Target, an mRNA interferase from Parachlamydiales: MALKKNHPLQGEIWLFDPDPVKGNEIGKKVRPALVVSNNLMNKGASGLIIVVPITSKDKKIPSHIRIDPPEGGVNLSSFAVCEQVRSISKNRLVKRLGKIQSVTVLKEVGSWLNDLLWMDI

Starting design, a 73-residue minibinder: QSLREERMARFFDDFFESFRRSPEFLSFLGGGSSSSEDFDEYLRRGGAQVYALAMMKSFRDFLPELDALERAQ

The site spanned the target's strand residues L48, I50, R86 and S87, with a helical patch at L40 and M41 and another at L117 and W118. In the starting design, the binder's helix 1 met the L40 patch, helix 3 lay by L48 and R92, and helix 4 ran across the strands toward W118. All structures and binding effects described here were computed rather than measured. Each trial was compared with the parent sequence, meaning the best design up to that point.

## Trial 1: F59→E

With F59→E in place, predicted binding fell sharply. The binder's F59, in helix 4, had no consistent contact with the target, and the variant could not be placed with confidence. No lost contact explained the drop.

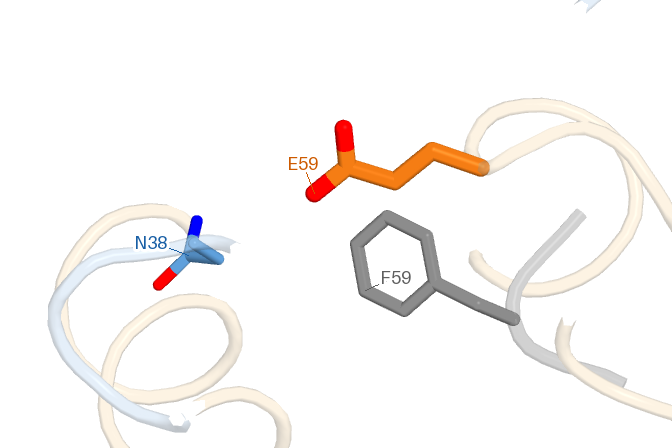
F59→E on the parent's pose near target N38, with the old side chain in gray, the new one in orange and target residues in blue. In every panel, a dashed line is a polar contact in that particular model; the text counts only contacts that most of the models share.

## Trial 2: A48→D and Y51→M

On the matter of A48→D and Y51→M, modelled binding suffered badly. In helix 4, A48 had rested against the target's R86 and formed a backbone hydrogen bond with S87, while Y51 covered target L48 and S87. No reliable pose remained. Aspartate may have crowded the close backbone approach, or methionine may have been a poor substitute for a broad ring.

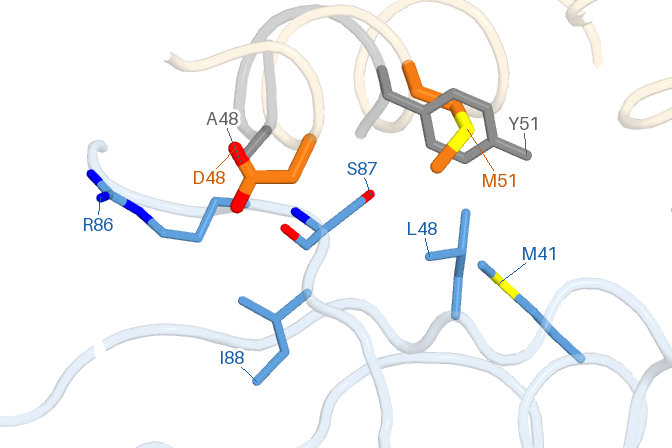
A48→D and Y51→M on the parent's pose, with target L48, R86 and S87.

## Trial 3: Y51→K and L53→A

With Y51→K and L53→A, the binder's predicted affinity for the target dropped steeply. These helix 4 residues had lain against the target's L48 and S87, and its L117, respectively. The variant's placement was uncertain. Lysine put a charge near a leucine and alanine withdrew nonpolar surface, so either could have been costly.

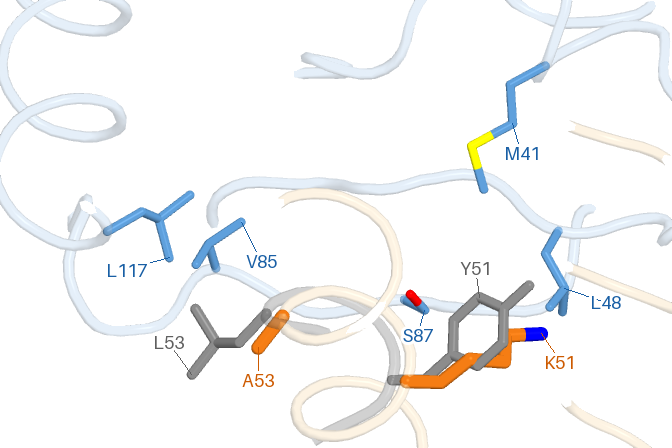
Y51→K and L53→A overlaid on the parent's pose, with target L48, S87 and L117.

## Trial 4: E5→R and R44→Y

With E5→R and R44→Y in place, computed binding fell. E5 in helix 1 had only grazed the target's L40, and R44 in helix 3 had sat near the target's R92, another positive charge. Tyrosine should have relieved that repulsion, yet the pair gave no dependable pose. The old contacts did not say why.

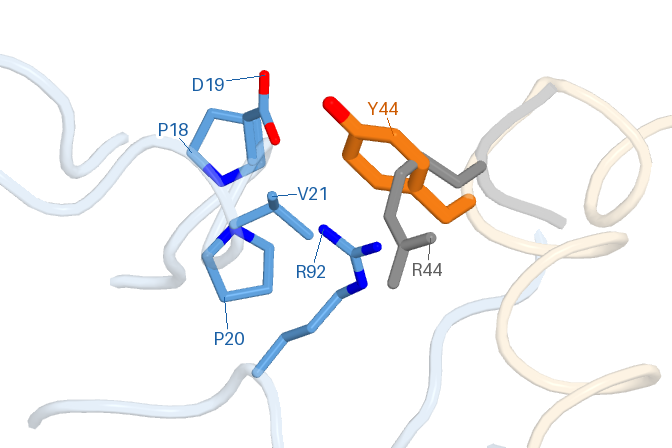
R44→Y on the parent's pose, with target P18, D19, P20 and R92.

## Trial 5: R60→K

As for R60→K, predicted binding was essentially unaffected. In helix 4, lysine kept arginine's hydrogen bond to the target's N114 and its contact with W118, but lost the bond to the N114 backbone. Elsewhere, binder R44 gained contact with target D19, and binder M56 with target V85. One long, positive side chain seemed about as suitable as the other, and the parent sequence kept R60.

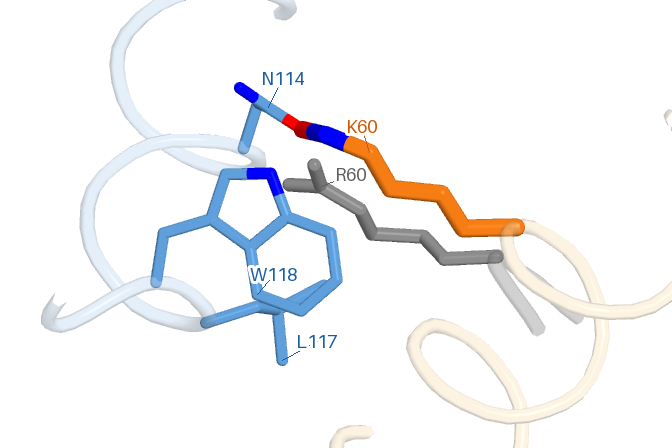
R60→K beside target N114, L117 and W118.

## Trial 6: A9→W and R44→W

With A9→W and R44→W, the expected affinity fell a long way. A9 in helix 1 had just brushed the target's L40, while R44 was close to the target's R92. The model found no convincing arrangement. Either tryptophan may have been too bulky, and again, removing the like charge had not been enough to improve a pair.

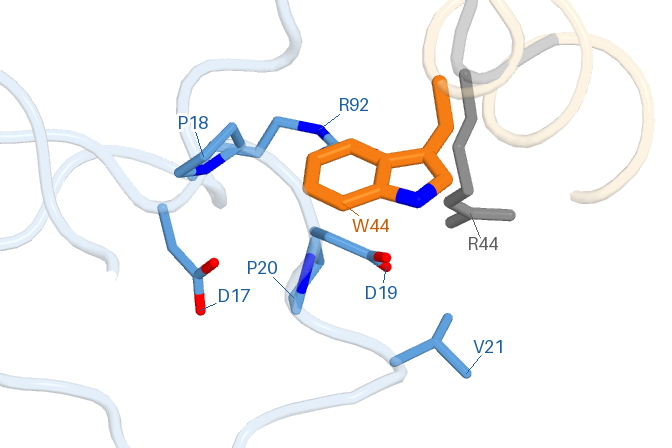
R44→W laid onto the parent's pose, near target D19, P20 and R92.

## Trial 7: L43→I and A48→F

With L43→I and A48→F in place, modelled binding declined. L43 in helix 3 had made faint contact with the target's L48 and S87, and A48 had sat tight against R86 and S87. The new pose was unreliable. A phenyl ring might have held the two backbones apart, although isoleucine, which suits helices less well than leucine, could also have contributed.

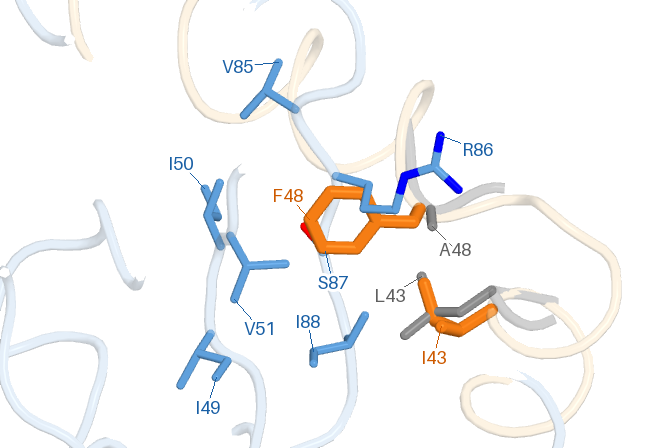
A48→F and L43→I on the parent's pose, with target V85, R86, S87 and I88.

## Trial 8: F12→W and F16→V

On the matter of F12→W and F16→V, predicted binding suffered heavily. These were helix 1's main nonpolar contacts: F12 nestled against the target's N38, L40 and M41, and F16 against S46 and L48. The variant had no trustworthy placement. Enlarging one ring and swapping the other for a short, branched side chain probably spoiled the fit, though their effects could not be separated.

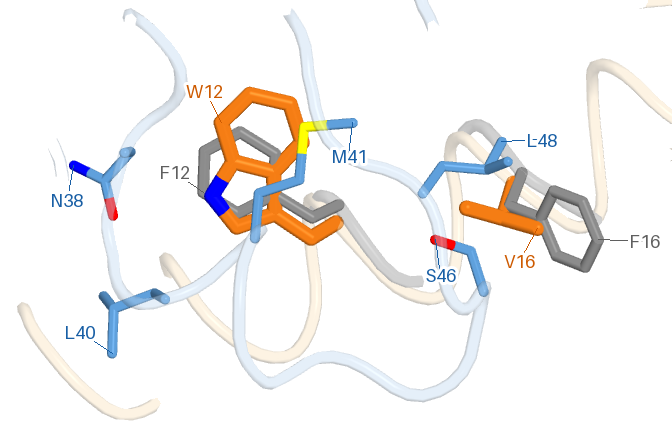
F12→W and F16→V on the parent's pose, with target N38, L40, M41, S46 and L48.

## Trial 9: F16→P

With F16→P, the computed affinity fell steeply, and the binding geometry became uncertain. Proline removed the ring that had covered the target's S46 and L48. It also lacks the backbone NH that a helix uses for hydrogen bonding, so the loss could have reflected missing contact, a distorted helix 1, or both.

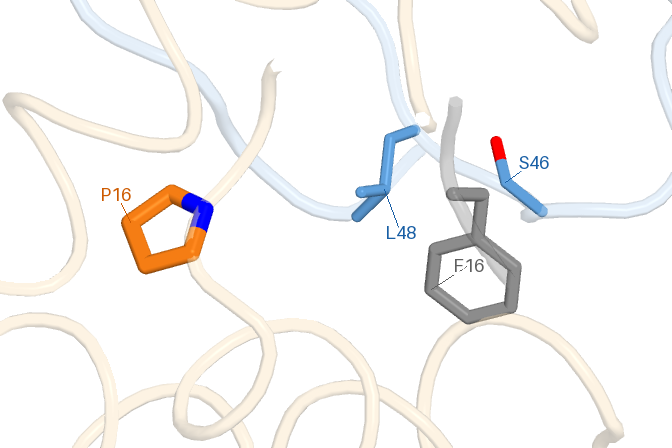
F16→P overlaid on the parent's pose, beside target S46 and L48.

## Trial 10: M8→I and K57→P

With M8→I and K57→P in place, predicted binding dropped sharply. M8 in helix 1 had leaned on the target's L40, while K57 in helix 4 had only skimmed L117. No clear pose emerged. Proline inside the main binding helix was a likely cause, but isoleucine's shorter reach may have mattered too.

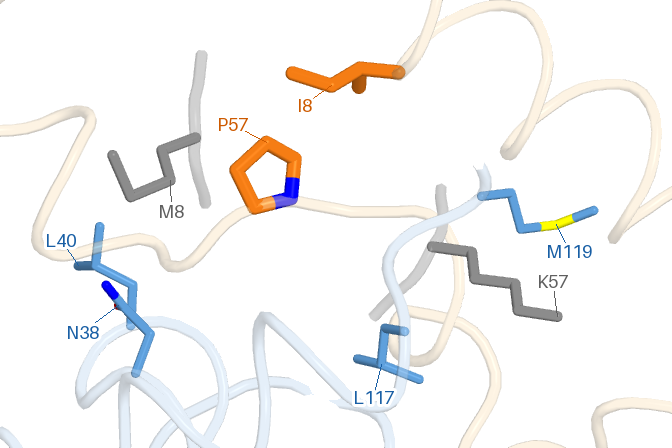
M8→I and K57→P on the parent's pose, with target L40, L117 and M119.

## Trial 11: Q1→M and M56→L

As for Q1→M and M56→L, predicted binding improved greatly. At the binder's N terminus, Q1 had made no lasting contact, whereas M1 lightly met the target's L40 and K43. In helix 4, L56 kept methionine's contacts with target I50 and L117 but gave up L113. Binder R60 also lost its bond to the target's N114 backbone.

These contacts did not explain so large a gain. Leucine may have filled the nonpolar patch with less flexibility to lose, but neither replacement was tried alone. Both entered the parent sequence.

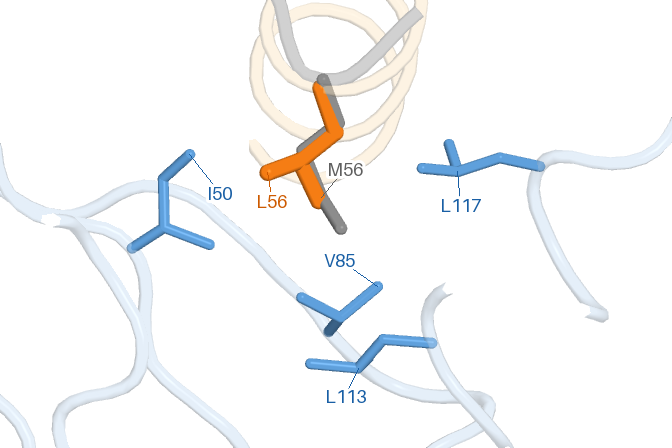
M56→L among target I50, V85, L113 and L117.

## Trial 12: Q49→L

With Q49→L, the modelled affinity fell dramatically. In the parent sequence, this helix 4 glutamine hydrogen-bonded to the backbone of the target's E83 and V85. The leucine variant could not be positioned reliably. Its side chain cannot make such bonds, so it probably left those backbone groups covered but without a partner.

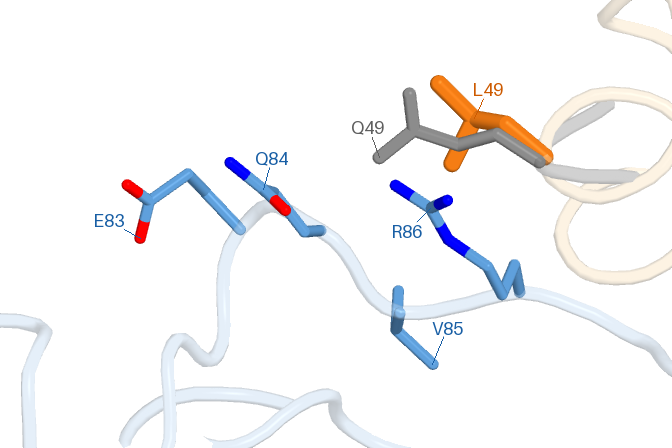
Q49→L beside target E83, Q84, V85 and R86.

## Trial 13: D40→N and Y51→F

With D40→N and Y51→F in place, predicted binding fell. Neither residue at position 40, in helix 3, consistently reached the target, and F51 kept tyrosine's contacts with target L48 and S87. Binder D13 lost its hydrogen bond to the target's A45 backbone, while binder R60 traded contact with W118 for a bond to the L117 backbone. Losing the negative charge or the hydroxyl may have subtly shifted the binder.

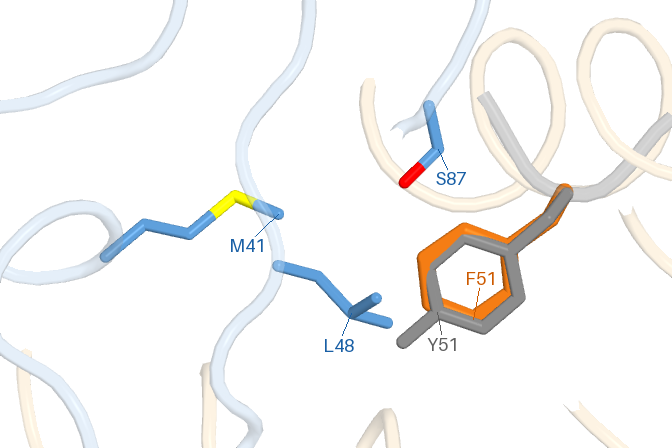
Y51→F with target M41, L48 and S87.

## Trial 14: A9→N and R60→H

On the matter of A9→N and R60→H, computed binding suffered severely. A9 had been at the fringe of the target's L40, and R60 had lain against W118. The variant's pose was left unresolved. Histidine lacks the reach and dependable charge of arginine or lysine, while asparagine is less favorable in a helix than alanine. Either could have mattered.

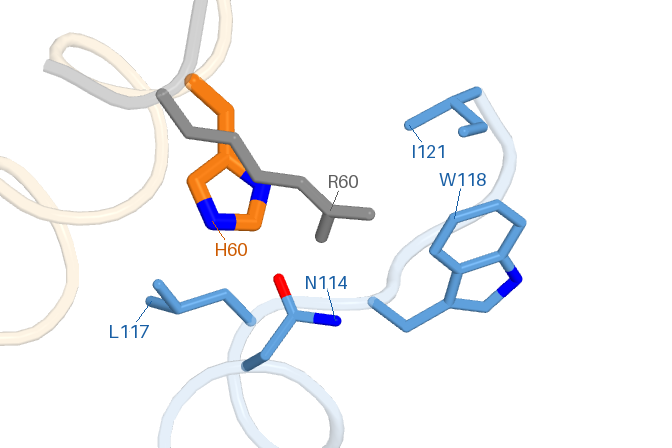
R60→H laid onto the parent's pose, with target N114, L117 and W118.

## Trial 15: A48→G and K57→R

With A48→G and K57→R, the predicted affinity rose. G48 preserved the backbone hydrogen bond to the target's S87, and R57 lightly reached L116 and M119 as well as the L117 that lysine had grazed. Elsewhere, binder L43 met target I88, R44 met R92, and R60 bonded to the L117 backbone. Binder F39 lost contact with target L48, Q49 lost its bond to V85, and R60 left W118.

The spread of changes suggested that the binder had settled a little differently, perhaps because glycine allowed a closer approach. The two replacements were carried forward together.

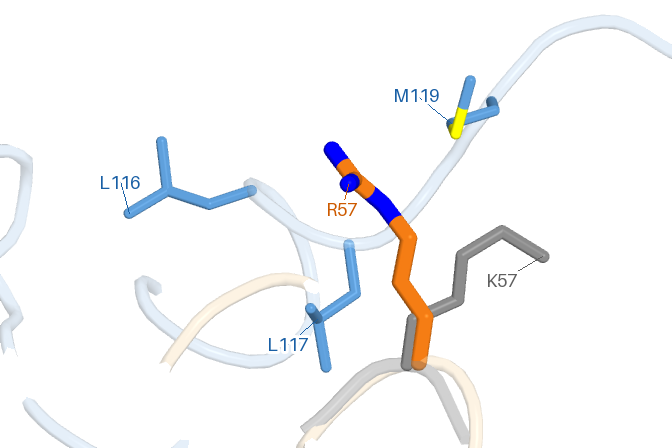
K57→R near target L116, L117 and M119.

## Trial 16: F59→E

With F59→E in place, predicted binding rose this time. Both the old and new side chains only brushed the target's N38, and the gains appeared elsewhere. Binder D40 formed a salt bridge with target R92, F39 regained target L48, and L53 met target I121.

The same replacement had been strongly unfavorable in the starting design, so its effect apparently depended on the intervening changes, by a route the contacts did not reveal. E59 joined the parent sequence.

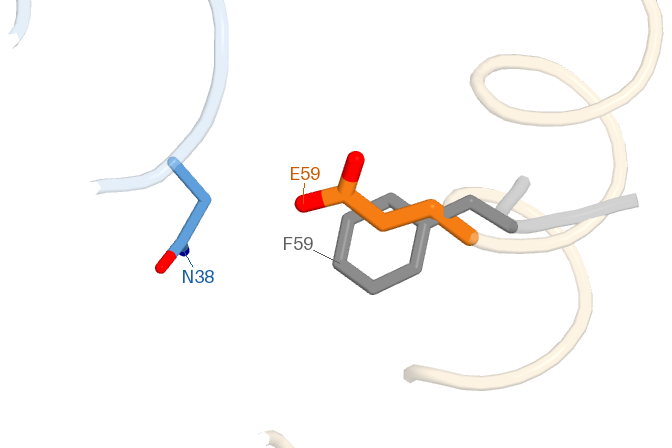
F59→E beside target N38.

## Trial 17: G48→L and M55→L

As for G48→L and M55→L, modelled binding suffered greatly. G48 had hydrogen-bonded to the target's S87 backbone, and M55, also in helix 4, had spanned the target's M41 and I50. No credible pose was found. Leucine may have been too large at 48, or too short and branched at 55.

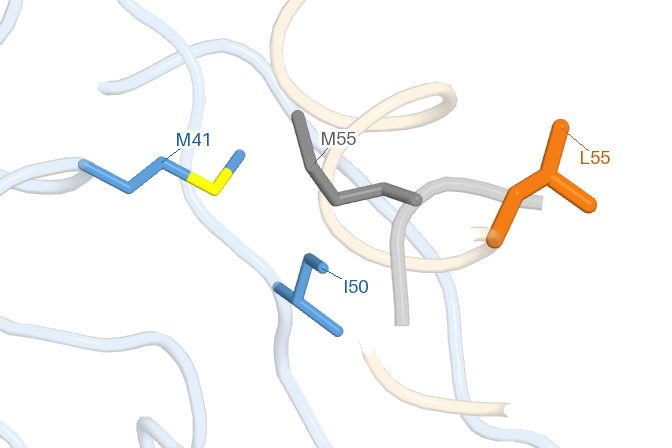
M55→L on the parent's pose, with target M41 and I50.

## Trial 18: G48→A

With G48→A, the predicted affinity fell sharply, and the binder could no longer be placed with confidence. Alanine had made the backbone bond to the target's S87 in earlier designs, so it was not inherently incompatible with the site. In this parent sequence, however, the fit may have left no room for even a methyl group.

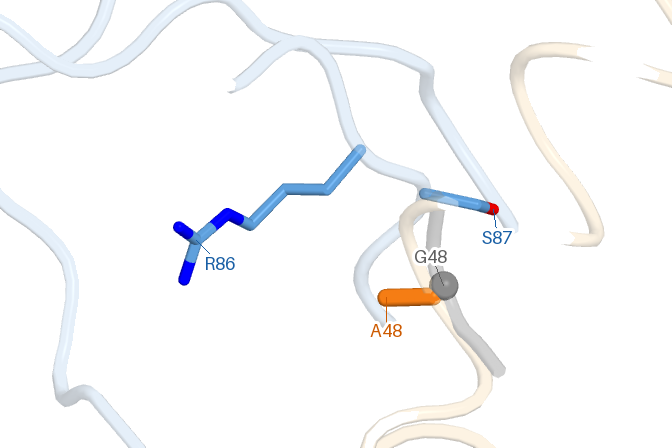
G48→A beside target R86 and S87.

## The best design and what the target wants

The best design came from trial 16 and carried Q1→M, A48→G, M56→L, K57→R and F59→E. It was predicted to bind far better than the starting design, with a confidently modelled interface.

Final sequence: MSLREERMARFFDDFFESFRRSPEFLSFLGGGSSSSEDFDEYLRRGGGQVYALAMLRSERDFLPELDALERAQ

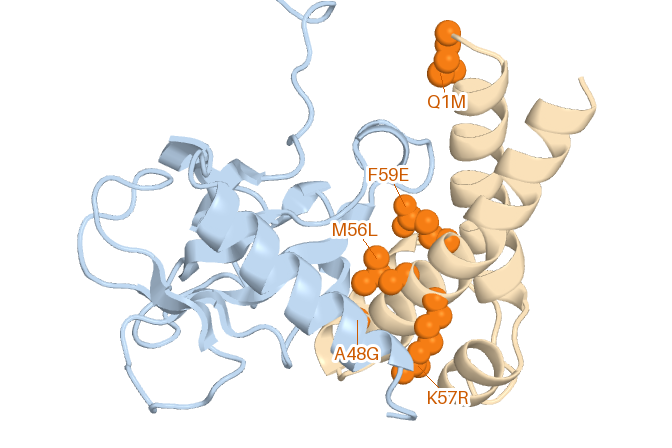
The whole final complex, with the target in pale blue, the binder in pale orange and side chains that differ from the start as orange spheres.

The predictions favored a helix 4 held close to the target's strands. That meant a very small residue at binder position 48, glycine in the final context, for the backbone bond to S87, and a hydrogen-bonding glutamine at 49 for the E83 backbone. Around these, the binder's Y51, A52, L53, M55 and L56 covered a largely nonpolar surface that included target M41, L48, I50, L117 and I121. Long, positive side chains suited 57 and 60, where the final arginines bonded to the target's backbone around L116 and L117.

In helix 1, the models favored keeping M8, F12 and F16 over the surface from target L40 to L48, with D13 bonded to the A45 backbone. Helix 3 supplied nonpolar F39 and L43, and an acidic D40 opposite target R92.

The predictions argued against bulk at 48, leucine at 49, and proline within the binding helices. Aromatic residues at 44 and replacements of Y51 also fared poorly, though only ever in pairs. Glutamate at 59 was favored only in the later background, so it would need checking again in any other design.